The target is Stringent starvation protein B, from Paracoccaceae.

Target sequence: MSSGFDYEKLMHLAMVDVIKKILNQTAKTGLIEGHHFFINFATASNDVVMSPRLKDQYPEEMSIIIKNWYADLDISDEYFAITLNFGNVPENMRIPYHAIISFSDPSVDFSIRPNDFSKSINLNDLEEEIRIMGEIVEDVEKNKESEEVESNSKKGEVVSLDKFRKK

Starting binder sequence: MTNKERAVKLLKRLIDSEELLVRIYENIPKGEGEIDKENEKLAEYYIKKARRRIKIVERYAKKLFGDNFEEEYEELNQ

Modelled complex:
């Protein structure tokens, strides 16, 4: 037994469960309208099954997109399998969850790194943190400059980080 | 840790996260098929979005710390 709770492993398993739930729903009902996934994984990791052609091009890591065409999406306990099309060639792949470096749905600014929970800012809050930082900076600038200018500009309820929202 | 130190660490984390996303989006297979082209367009859209965010976060860092931001971060990392 380890000398205490292994929070890193517990968080990893929880994040893998999130990925499995999302992929299972996608396999069952199809990709939810407007959503798409970028999955980055370690191609050199044990138990990754993919063509030698792709391994030669991507010997350390590779990203795949689940959006425009995919087939045979199958979620097992230790890996998911999928067929994708690269250069008009169907490519059958098996990707163990332990090989996943990042799972992202950028359509809603969602991104997790299941093997590096200490570097996750927040599962859904990166845009919010940028927004908060912008408010802090604006407050600092207003305090250094005239309060009268600030009063005139507040009428529009301008939040600078709103321009970081999806475009 | 001071609020200044926390702000420097948060700003650096935000920039590093967006730079990682850019590398992830760039690292898709390329090809001449219609699906390849559509995937490349999607990736380029998100790369541009992430680079725009990086520039904005860098502007905030400069407003708060001037040109000393990188030095402040290096001091926090020992």
């Amino acid at each position: 037994m380890s000398s205490g709770f292994d929070y890193e492993k517990l968080m990893h398993l929880a994040m893998v469960d999130v990925i499995k739930k999302i992929l299972n729903q996608t396999a069952k009902t199809g990709l939810i309208e407007g959503h798409h996934f970028f999955i980055n994984f370690a191609t050199a990791s044990n138990d990754v099954v993919m063509s030698p052609r792709l391994k030669d091009q991507y010997p350390e890591e590779m990203s795949i997109i689940i959006k425009n065409w995919y087939a045979d999406l199958d979620i097992s306990d230790e890996y998911f399998a999928i067929t994708l099309n690269f250069g008009n060639v169907p490519e059958n792949m098996r990707i163990p969850y332990h090989a996943i470096i990042s799972f992202s749905d950028p359509s809603v600014d969602f991104s997790i790194r299941p093997n590096d929970f200490s570097k996750s800012i927040n599962l859904n809050d990166l845009e919010e943190e940028i927004r908060i930082m912008g408010e802090i900076v604006e407050d600092v600038e207003k305090n250094k400059e005239s309060e009268e200018v600030e009063s005139n500009s507040k009428k529009g309820e301008v939040v600078s980080l709103d321009k970081f929202r999806k475009k | 840790m001071t609020n200044k130190e926390r702000a420097v660490k948060l700003l650096k984390r935000l920039i590093d996260s967006e730079e990682l996303l850019v590398r992830i989006y760039e690292n898709i297979p390329k090809g001449e098929g219609e699906i390849d082209k559509e995937n490349e367009k999607l990736a380029e859209y998100y790369i541009k979005k992430a680079r725009r965010r990086i520039k904005i976060v860098e502007r905030y860092a400069k407003k708060l710390f001037g040109d000393n931001f990188e030095e402040e971060y290096e001091e926090l990392n020992q």

Every structure and outcome here is a computed prediction, with nothing measured in the laboratory.

## Step 1: N3→L

Binder N3, at the start of helix 1, has no steady contact with the target. With leucine in its place, the design ranks about the same. L3 only grazes target I136, probably too lightly to matter, and the starting design remains the running best.

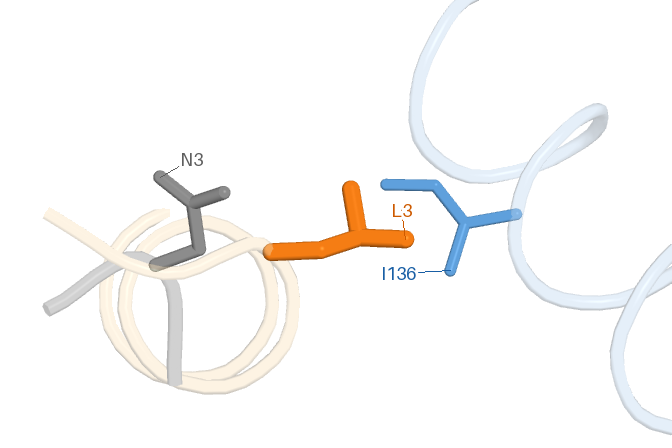
N3→L beside target I136, with the old side chain gray, the new one orange and target residues blue, as in all close-ups. The close-ups each come from a single predicted structure, whose polar contacts are dashed; some don't hold up in repeat predictions, and the text doesn't count them.

## Step 2: L42→R

In helix 2, binder L42 rests against target H36, F38 and K67. The arginine variant ranks lower and is dropped. The pose shifts, and R42 keeps H36 and K67 but loses F38. Its positive charge now lies close to that of K67, so repulsion is a likely cost.

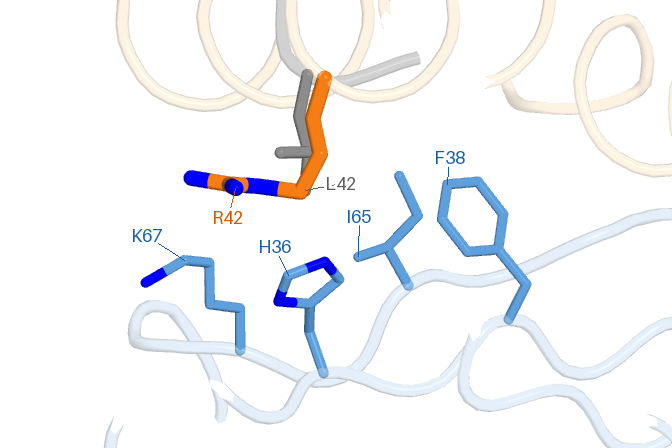
L42→R with target H36, F38, I65 and K67.

## Step 3: E18→M, I24→A, L42→Q

Binder E18 brushes target L126, while I24, also in helix 1, meets target N40 and hydrogen-bonds through its backbone to S63. L42 lies against target H36, F38 and K67. The ranking is essentially unchanged, and the running best stays.

In a shifted pose, M18 settles against L126, A24 retains both contacts, and Q42 hydrogen-bonds to K67. Glutamine loses F38 just as arginine did, which points to charge as the problem in step 2, although the accompanying substitutions could mask a cost.

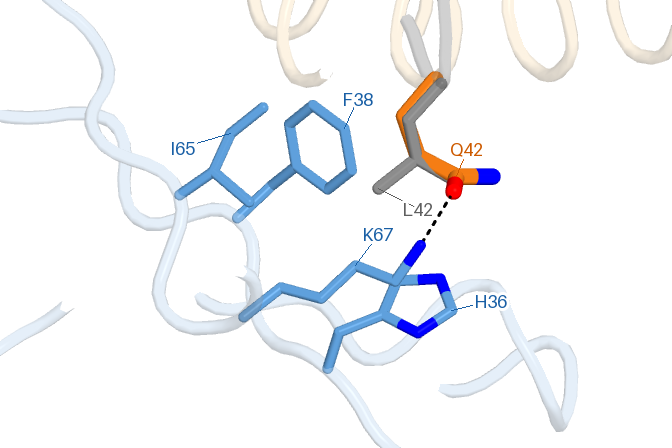
L42→Q with target H36, F38, I65 and K67.

## Step 4: R52→M

Binder R52, in helix 2, makes no lasting target contact. Methionine ranks level with it and is not kept. M52 finds no steady partner either, suggesting that this position contributes little, though the pose shifts and binder Y60 loses target G134.

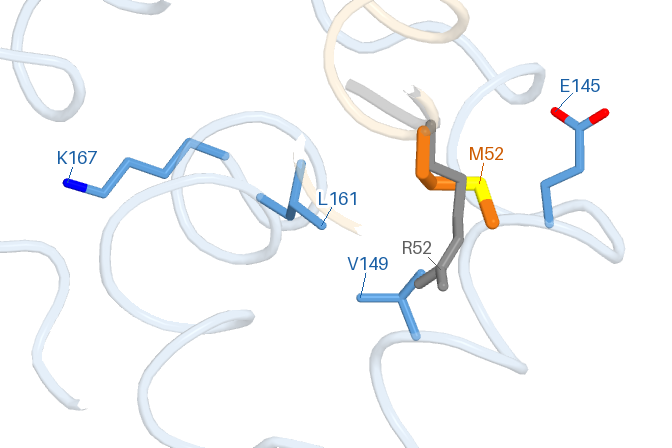
R52→M with target E145, V149, L161 and K167.

## Step 5: P29→M, Y60→K, K63→M

Binder P29, in the loop after helix 1, nestles against target Y58, M62 and F86. In helix 2, Y60 covers target M133, G134 and V137, while K63 touches V137 and forms a salt bridge with E141.

This design ranks far lower and is discarded. It cannot be placed reliably on the target, so its contacts are unknown. Losing a rigid proline, an aromatic cover for a nonpolar patch or a charge pair could each be responsible.

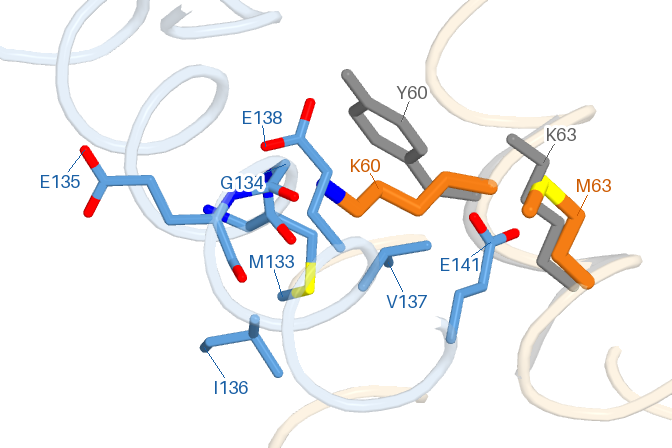
Y60→K and K63→M, laid onto the earlier design's pose, with target M133 through E138 and E141.

## Step 6: L21→S, Y25→R, Y46→T

In helix 1, binder L21 lightly contacts target S104 and S111, and Y25 lies against F38 and P106. Binder Y46, in helix 2, meets those last two residues and also hydrogen-bonds to target H36. The variant falls far below the running best, which is retained.

S21 just reaches target R113. R25 keeps F38 and hydrogen-bonds to S104, while T46 loses H36 and only skims F38 and P106. Removing both aromatic rings plausibly leaves this patch poorly covered, but no single substitution can be blamed.

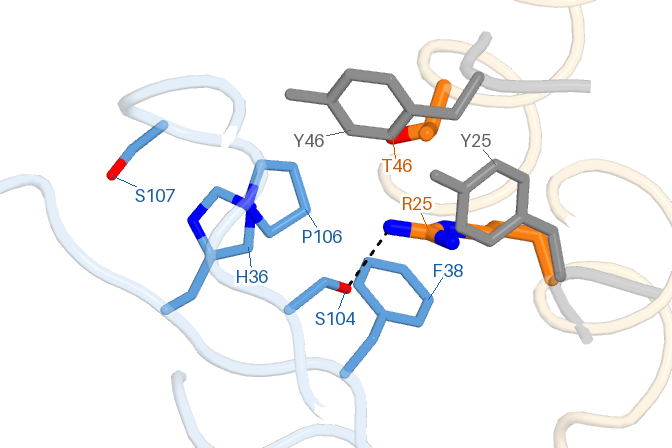
Y46→T and Y25→R with target H36, F38, S104, P106 and S107.

## Step 7: S17→Q

Binder S17, in helix 1, makes slight contact with target I121. Glutamine ranks neither higher nor lower and is not adopted. Its longer side chain rests more fully on I121, but this polar residue apparently gains little from a nonpolar neighbor.

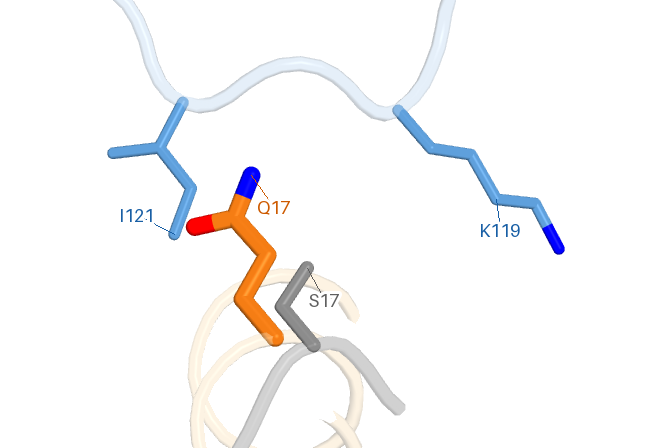
S17→Q with target K119 and I121.

## Step 8: I24→V

Binder I24 sits against target N40, with its backbone hydrogen-bonded to target S63. The valine variant ranks higher and becomes the running best.

V24 keeps both interactions, so the contacts do not explain the gain. A side chain shorter by one carbon may fit more easily against the target's strands. The still smaller alanine brought no gain in step 3, though it was not tried alone.

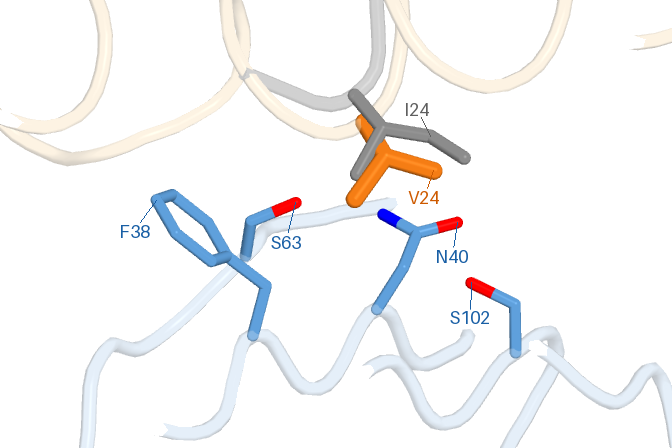
I24→V with target F38, N40, S63 and S102.

## Step 9: Y25→L, D36→N, A43→W

Binder Y25 contacts target F38 and P106. In helix 2, D36 leans on target F86 and hydrogen-bonds to the backbone of G87, and A43 faces F38. Together the substitutions rank far lower, and none is kept.

The prediction settles on no dependable arrangement. Tryptophan may be too bulky for the space alanine occupied, and leucine may cover less than tyrosine, but these effects cannot be separated.

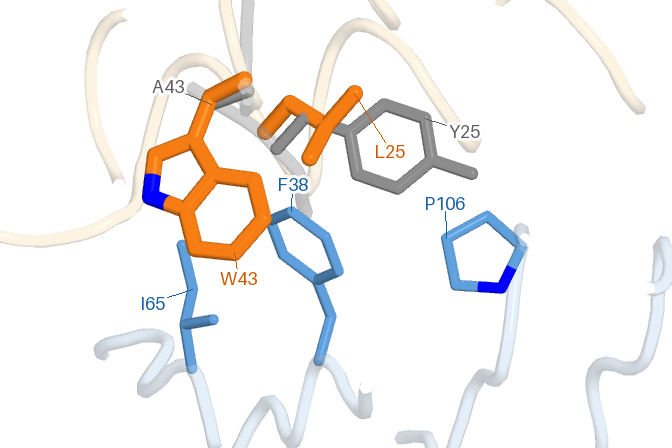
A43→W and Y25→L, laid onto the earlier design's pose, with target F38, I65 and P106.

## Step 10: I35→L, N39→D, Y46→F

All three positions lie in binder helix 2. I35 touches target W69 and N85, N39 meets I65 and hydrogen-bonds to N68, and Y46 hydrogen-bonds to H36 while covering F38 and P106. Far lower in the ranking, this variant is also set aside.

Its placement is too uncertain to show contacts. Phenylalanine lacks the hydroxyl that could bond to H36, and aspartate swaps a hydrogen-bond donor for a negative charge. Either might matter, as might the altered branching at position 35.

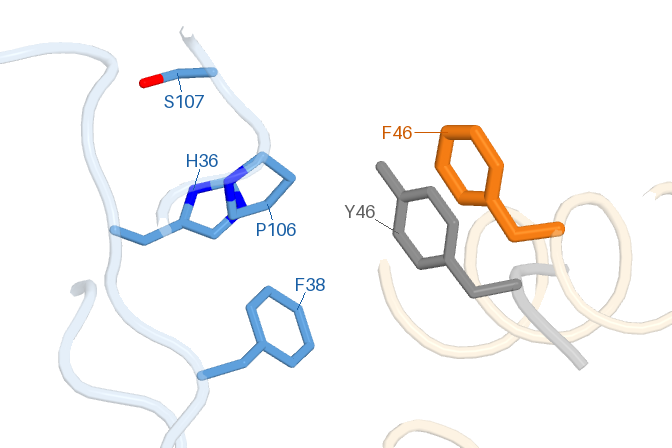
Y46→F with target H36, F38, P106 and S107.

## Step 11: R6→H, R13→F, G33→L

Binder R6 and R13, in helix 1, have no steady target partners, and loop residue G33 grazes target N88. The combination ranks lower, leaving the running best in place.

H6 brushes target E129, F13 reaches K119 and I121, and L33 lies against G87 and N88. However, binder I28, P29 and I35 lose target S63, Y58 and N85, respectively. Replacing the flexible glycine may disturb the loop enough to outweigh the added contacts.

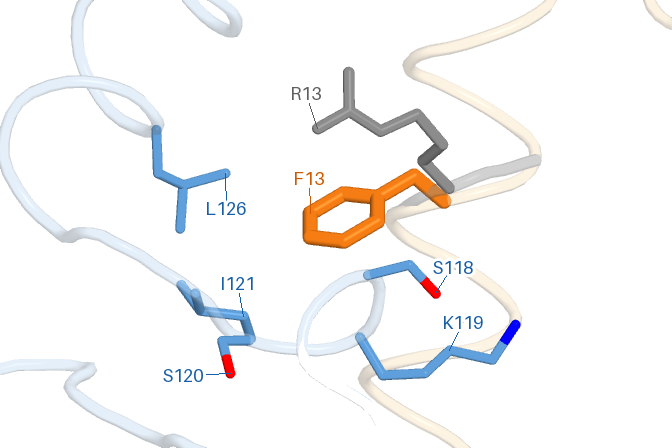
R13→F with target S118, K119, S120, I121 and L126.

## Step 12: S17→Q

This substitution is now made alongside V24, in a design where binder S17 rests on target I121. Again the ranking holds steady, and serine stays. Q17 only skims target S118 through I121. Together with step 7, this suggests that extra reach here offers little.

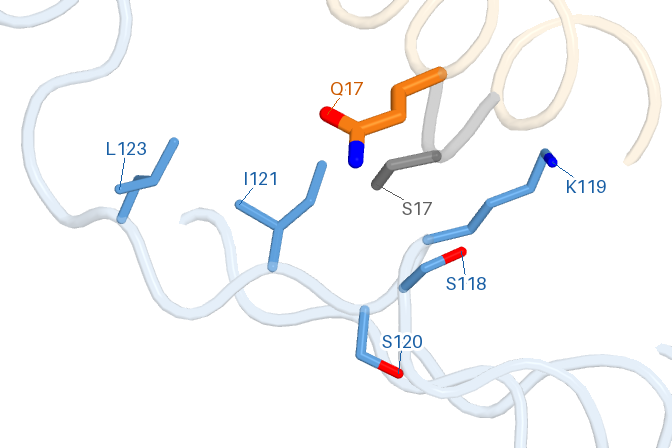
S17→Q with target S118, K119, S120, I121 and L123.

## Step 13: L10→K, E34→Q, I56→V

In the running best, binder L10 of helix 1 contacts target E129. In helix 2, E34 lightly touches target N88 and I56 has no steady partner. The variant ranks about even and is not carried forward.

K10 lies along target E129 and M133, perhaps because lysine's long carbon chain can stand in for leucine. Q34 still grazes N88, and V56 just reaches I130.

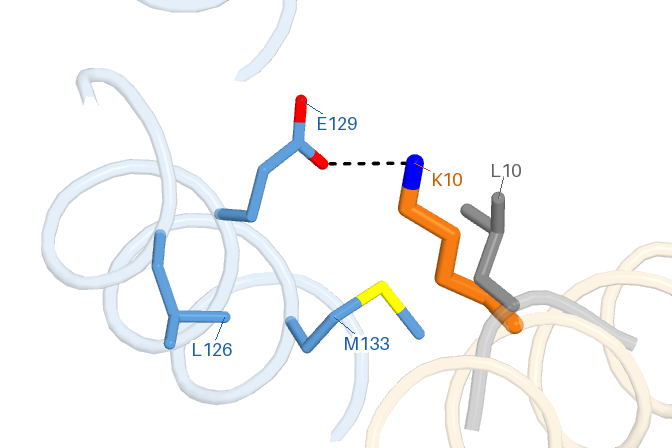
L10→K with target L126, E129 and M133.

## Step 14: A7→F, I28→L, D36→K

Binder A7, in helix 1, scarcely reaches target M133. Loop residue I28 contacts target F38, S63 and I65, with a backbone hydrogen bond to Y58. Binder D36 meets target F86 and bonds to the G87 backbone. This design ranks higher, and all three substitutions join V24 in the running best.

F7 now presses against M133, L28 keeps only S63 and I65, and K36 keeps F86 without the hydrogen bond. As the pose shifts, binder N3, R6 and L10 gain target I136, M133 and I130, respectively, while L11 loses M133, V24 loses N40 and Y25 loses F38. Better coverage of the nonpolar target helix around M133 is a plausible cause, but no substitution is isolated.

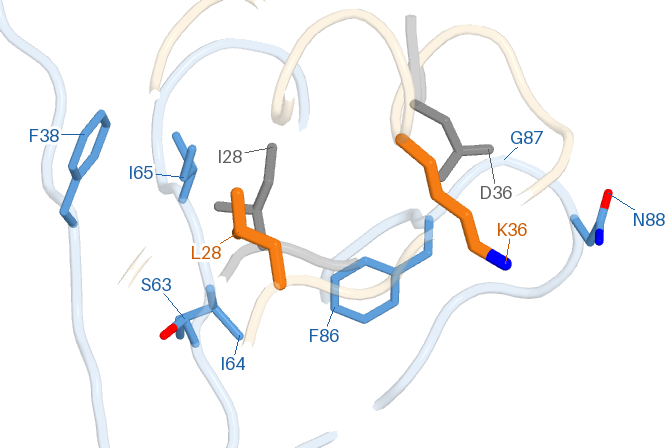
I28→L and D36→K with target F38, S63, I64, I65, F86, G87 and N88.

## Step 15: E19→D, K49→A, L64→R

Binder E19, in helix 1, forms a salt bridge with target K119. In helix 2, K49 brushes target E127, and L64 covers V137 and V140. The result ranks lower and is not kept.

D19 and A49 have no steady contacts, and R64 retains only V140. Aspartate may be too short to reach K119, and charged arginine probably suits the two valines less well than leucine does.

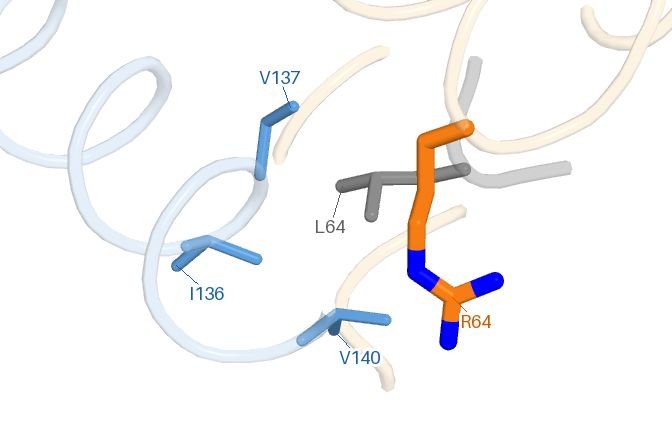
L64→R with target I136, V137 and V140.

## Step 16: R23→Y, L28→I, Y60→N

Binder R23, in helix 1, pairs with the negative charge of target E61 and touches I101. L28 lies against target S63 and I65, and Y60 spans M133, G134 and V137. The ranking drops far lower, so the running best stands.

Y23 contacts target N40 and trades the E61 salt bridge for a hydrogen bond. I28 holds only I65, and N60 only V137. Binder E19 also loses its bridge to target K119. As in step 5, a large drop accompanies the loss of Y60, which suggests, without proving, that its ring matters.

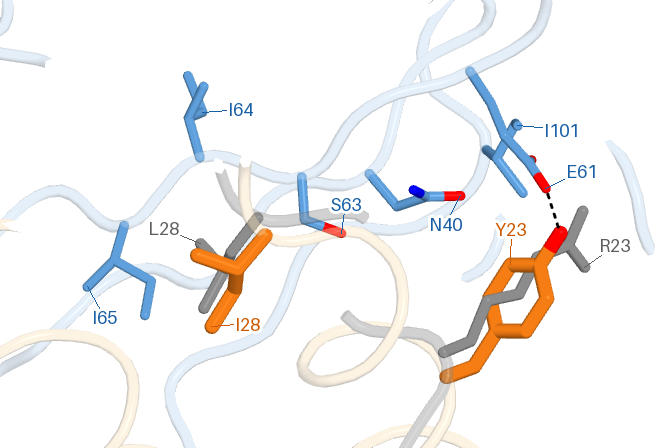
R23→Y and L28→I with target N40, E61, S63, I64, I65 and I101.

## Step 17: F7→A, L28→I, E71→K

Two substitutions restore starting residues: binder F7 currently rests on target M133, and L28 on S63 and I65. The third replaces E71, in helix 3, which has no steady target contact. The design ranks far lower and is dropped.

The pose shifts, and I28 recovers its original contacts. A7 has no steady partner, binder R6 loses target M133, and L10 and L14 lose I130. This supports a role for F7, L28 or both in the step 14 gain, though E71→K clouds the comparison.

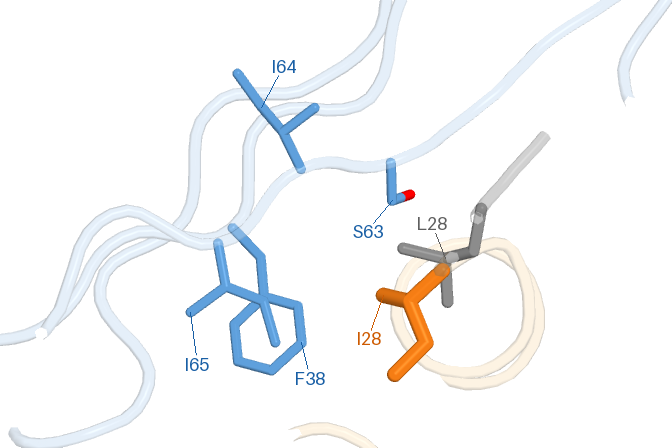
L28→I with target F38, S63, I64 and I65.

## Step 18: L21→Y

Binder L21 now lies against target F38. Tyrosine ranks on a par with it, and leucine stays. Y21 keeps F38 and adds P106, so the site appears to accommodate a ring without rewarding it.

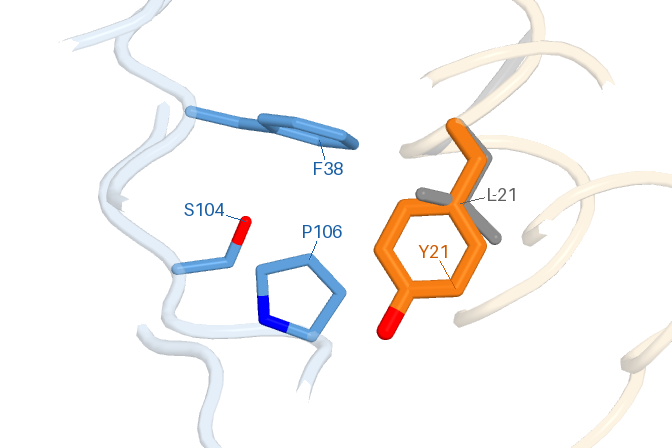
L21→Y with target F38, S104 and P106.

## What the target favors

The best design overall comes from step 14. It carries A7→F, I24→V, I28→L and D36→K, ranks higher than the start, and has a confidently predicted interface.

Final binder sequence: MTNKERFVKLLKRLIDSEELLVRVYENLPKGEGEIKKENEKLAEYYIKKARRRIKIVERYAKKLFGDNFEEEYEELNQ

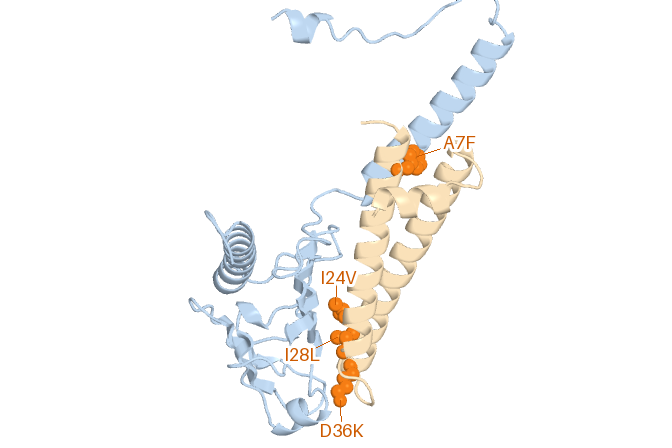
The final complex, with the target pale blue, the binder pale orange and side chains that differ from the start as orange spheres.

The predictions favor nonpolar coverage of two target surfaces. On the helical surface from L126 to V140, binder F7, L10, L14, Y60 and L64 supply aromatic and aliphatic side chains. On the strands and adjoining loops, binder L21, V24, L42 and Y46 surround target F38, with Y46 also hydrogen-bonding to H36, while L28 and P29 reach target I65 and F86, respectively. Valine over isoleucine at binder position 24 is the only gain traced to a single substitution.

Polar contacts complete the modelled interface. Binder V24 and N27 make backbone hydrogen bonds to target S63. Long charged side chains form salt bridges from binder R13, E19, R23 and R53 to target E129, K119, E61 and the D109/E127 pair, respectively.

The predictions disfavor arginine at binder position 42, beside target K67. With less certainty, because the substitutions came in groups, they also disfavor replacing binder Y25, Y46 or Y60, adding bulk at 33 or 43, shortening E19, charging position 64, and reverting F7 and L28. Extra contact alone, as seen at binder positions 3, 17 and 21, does not raise the ranking.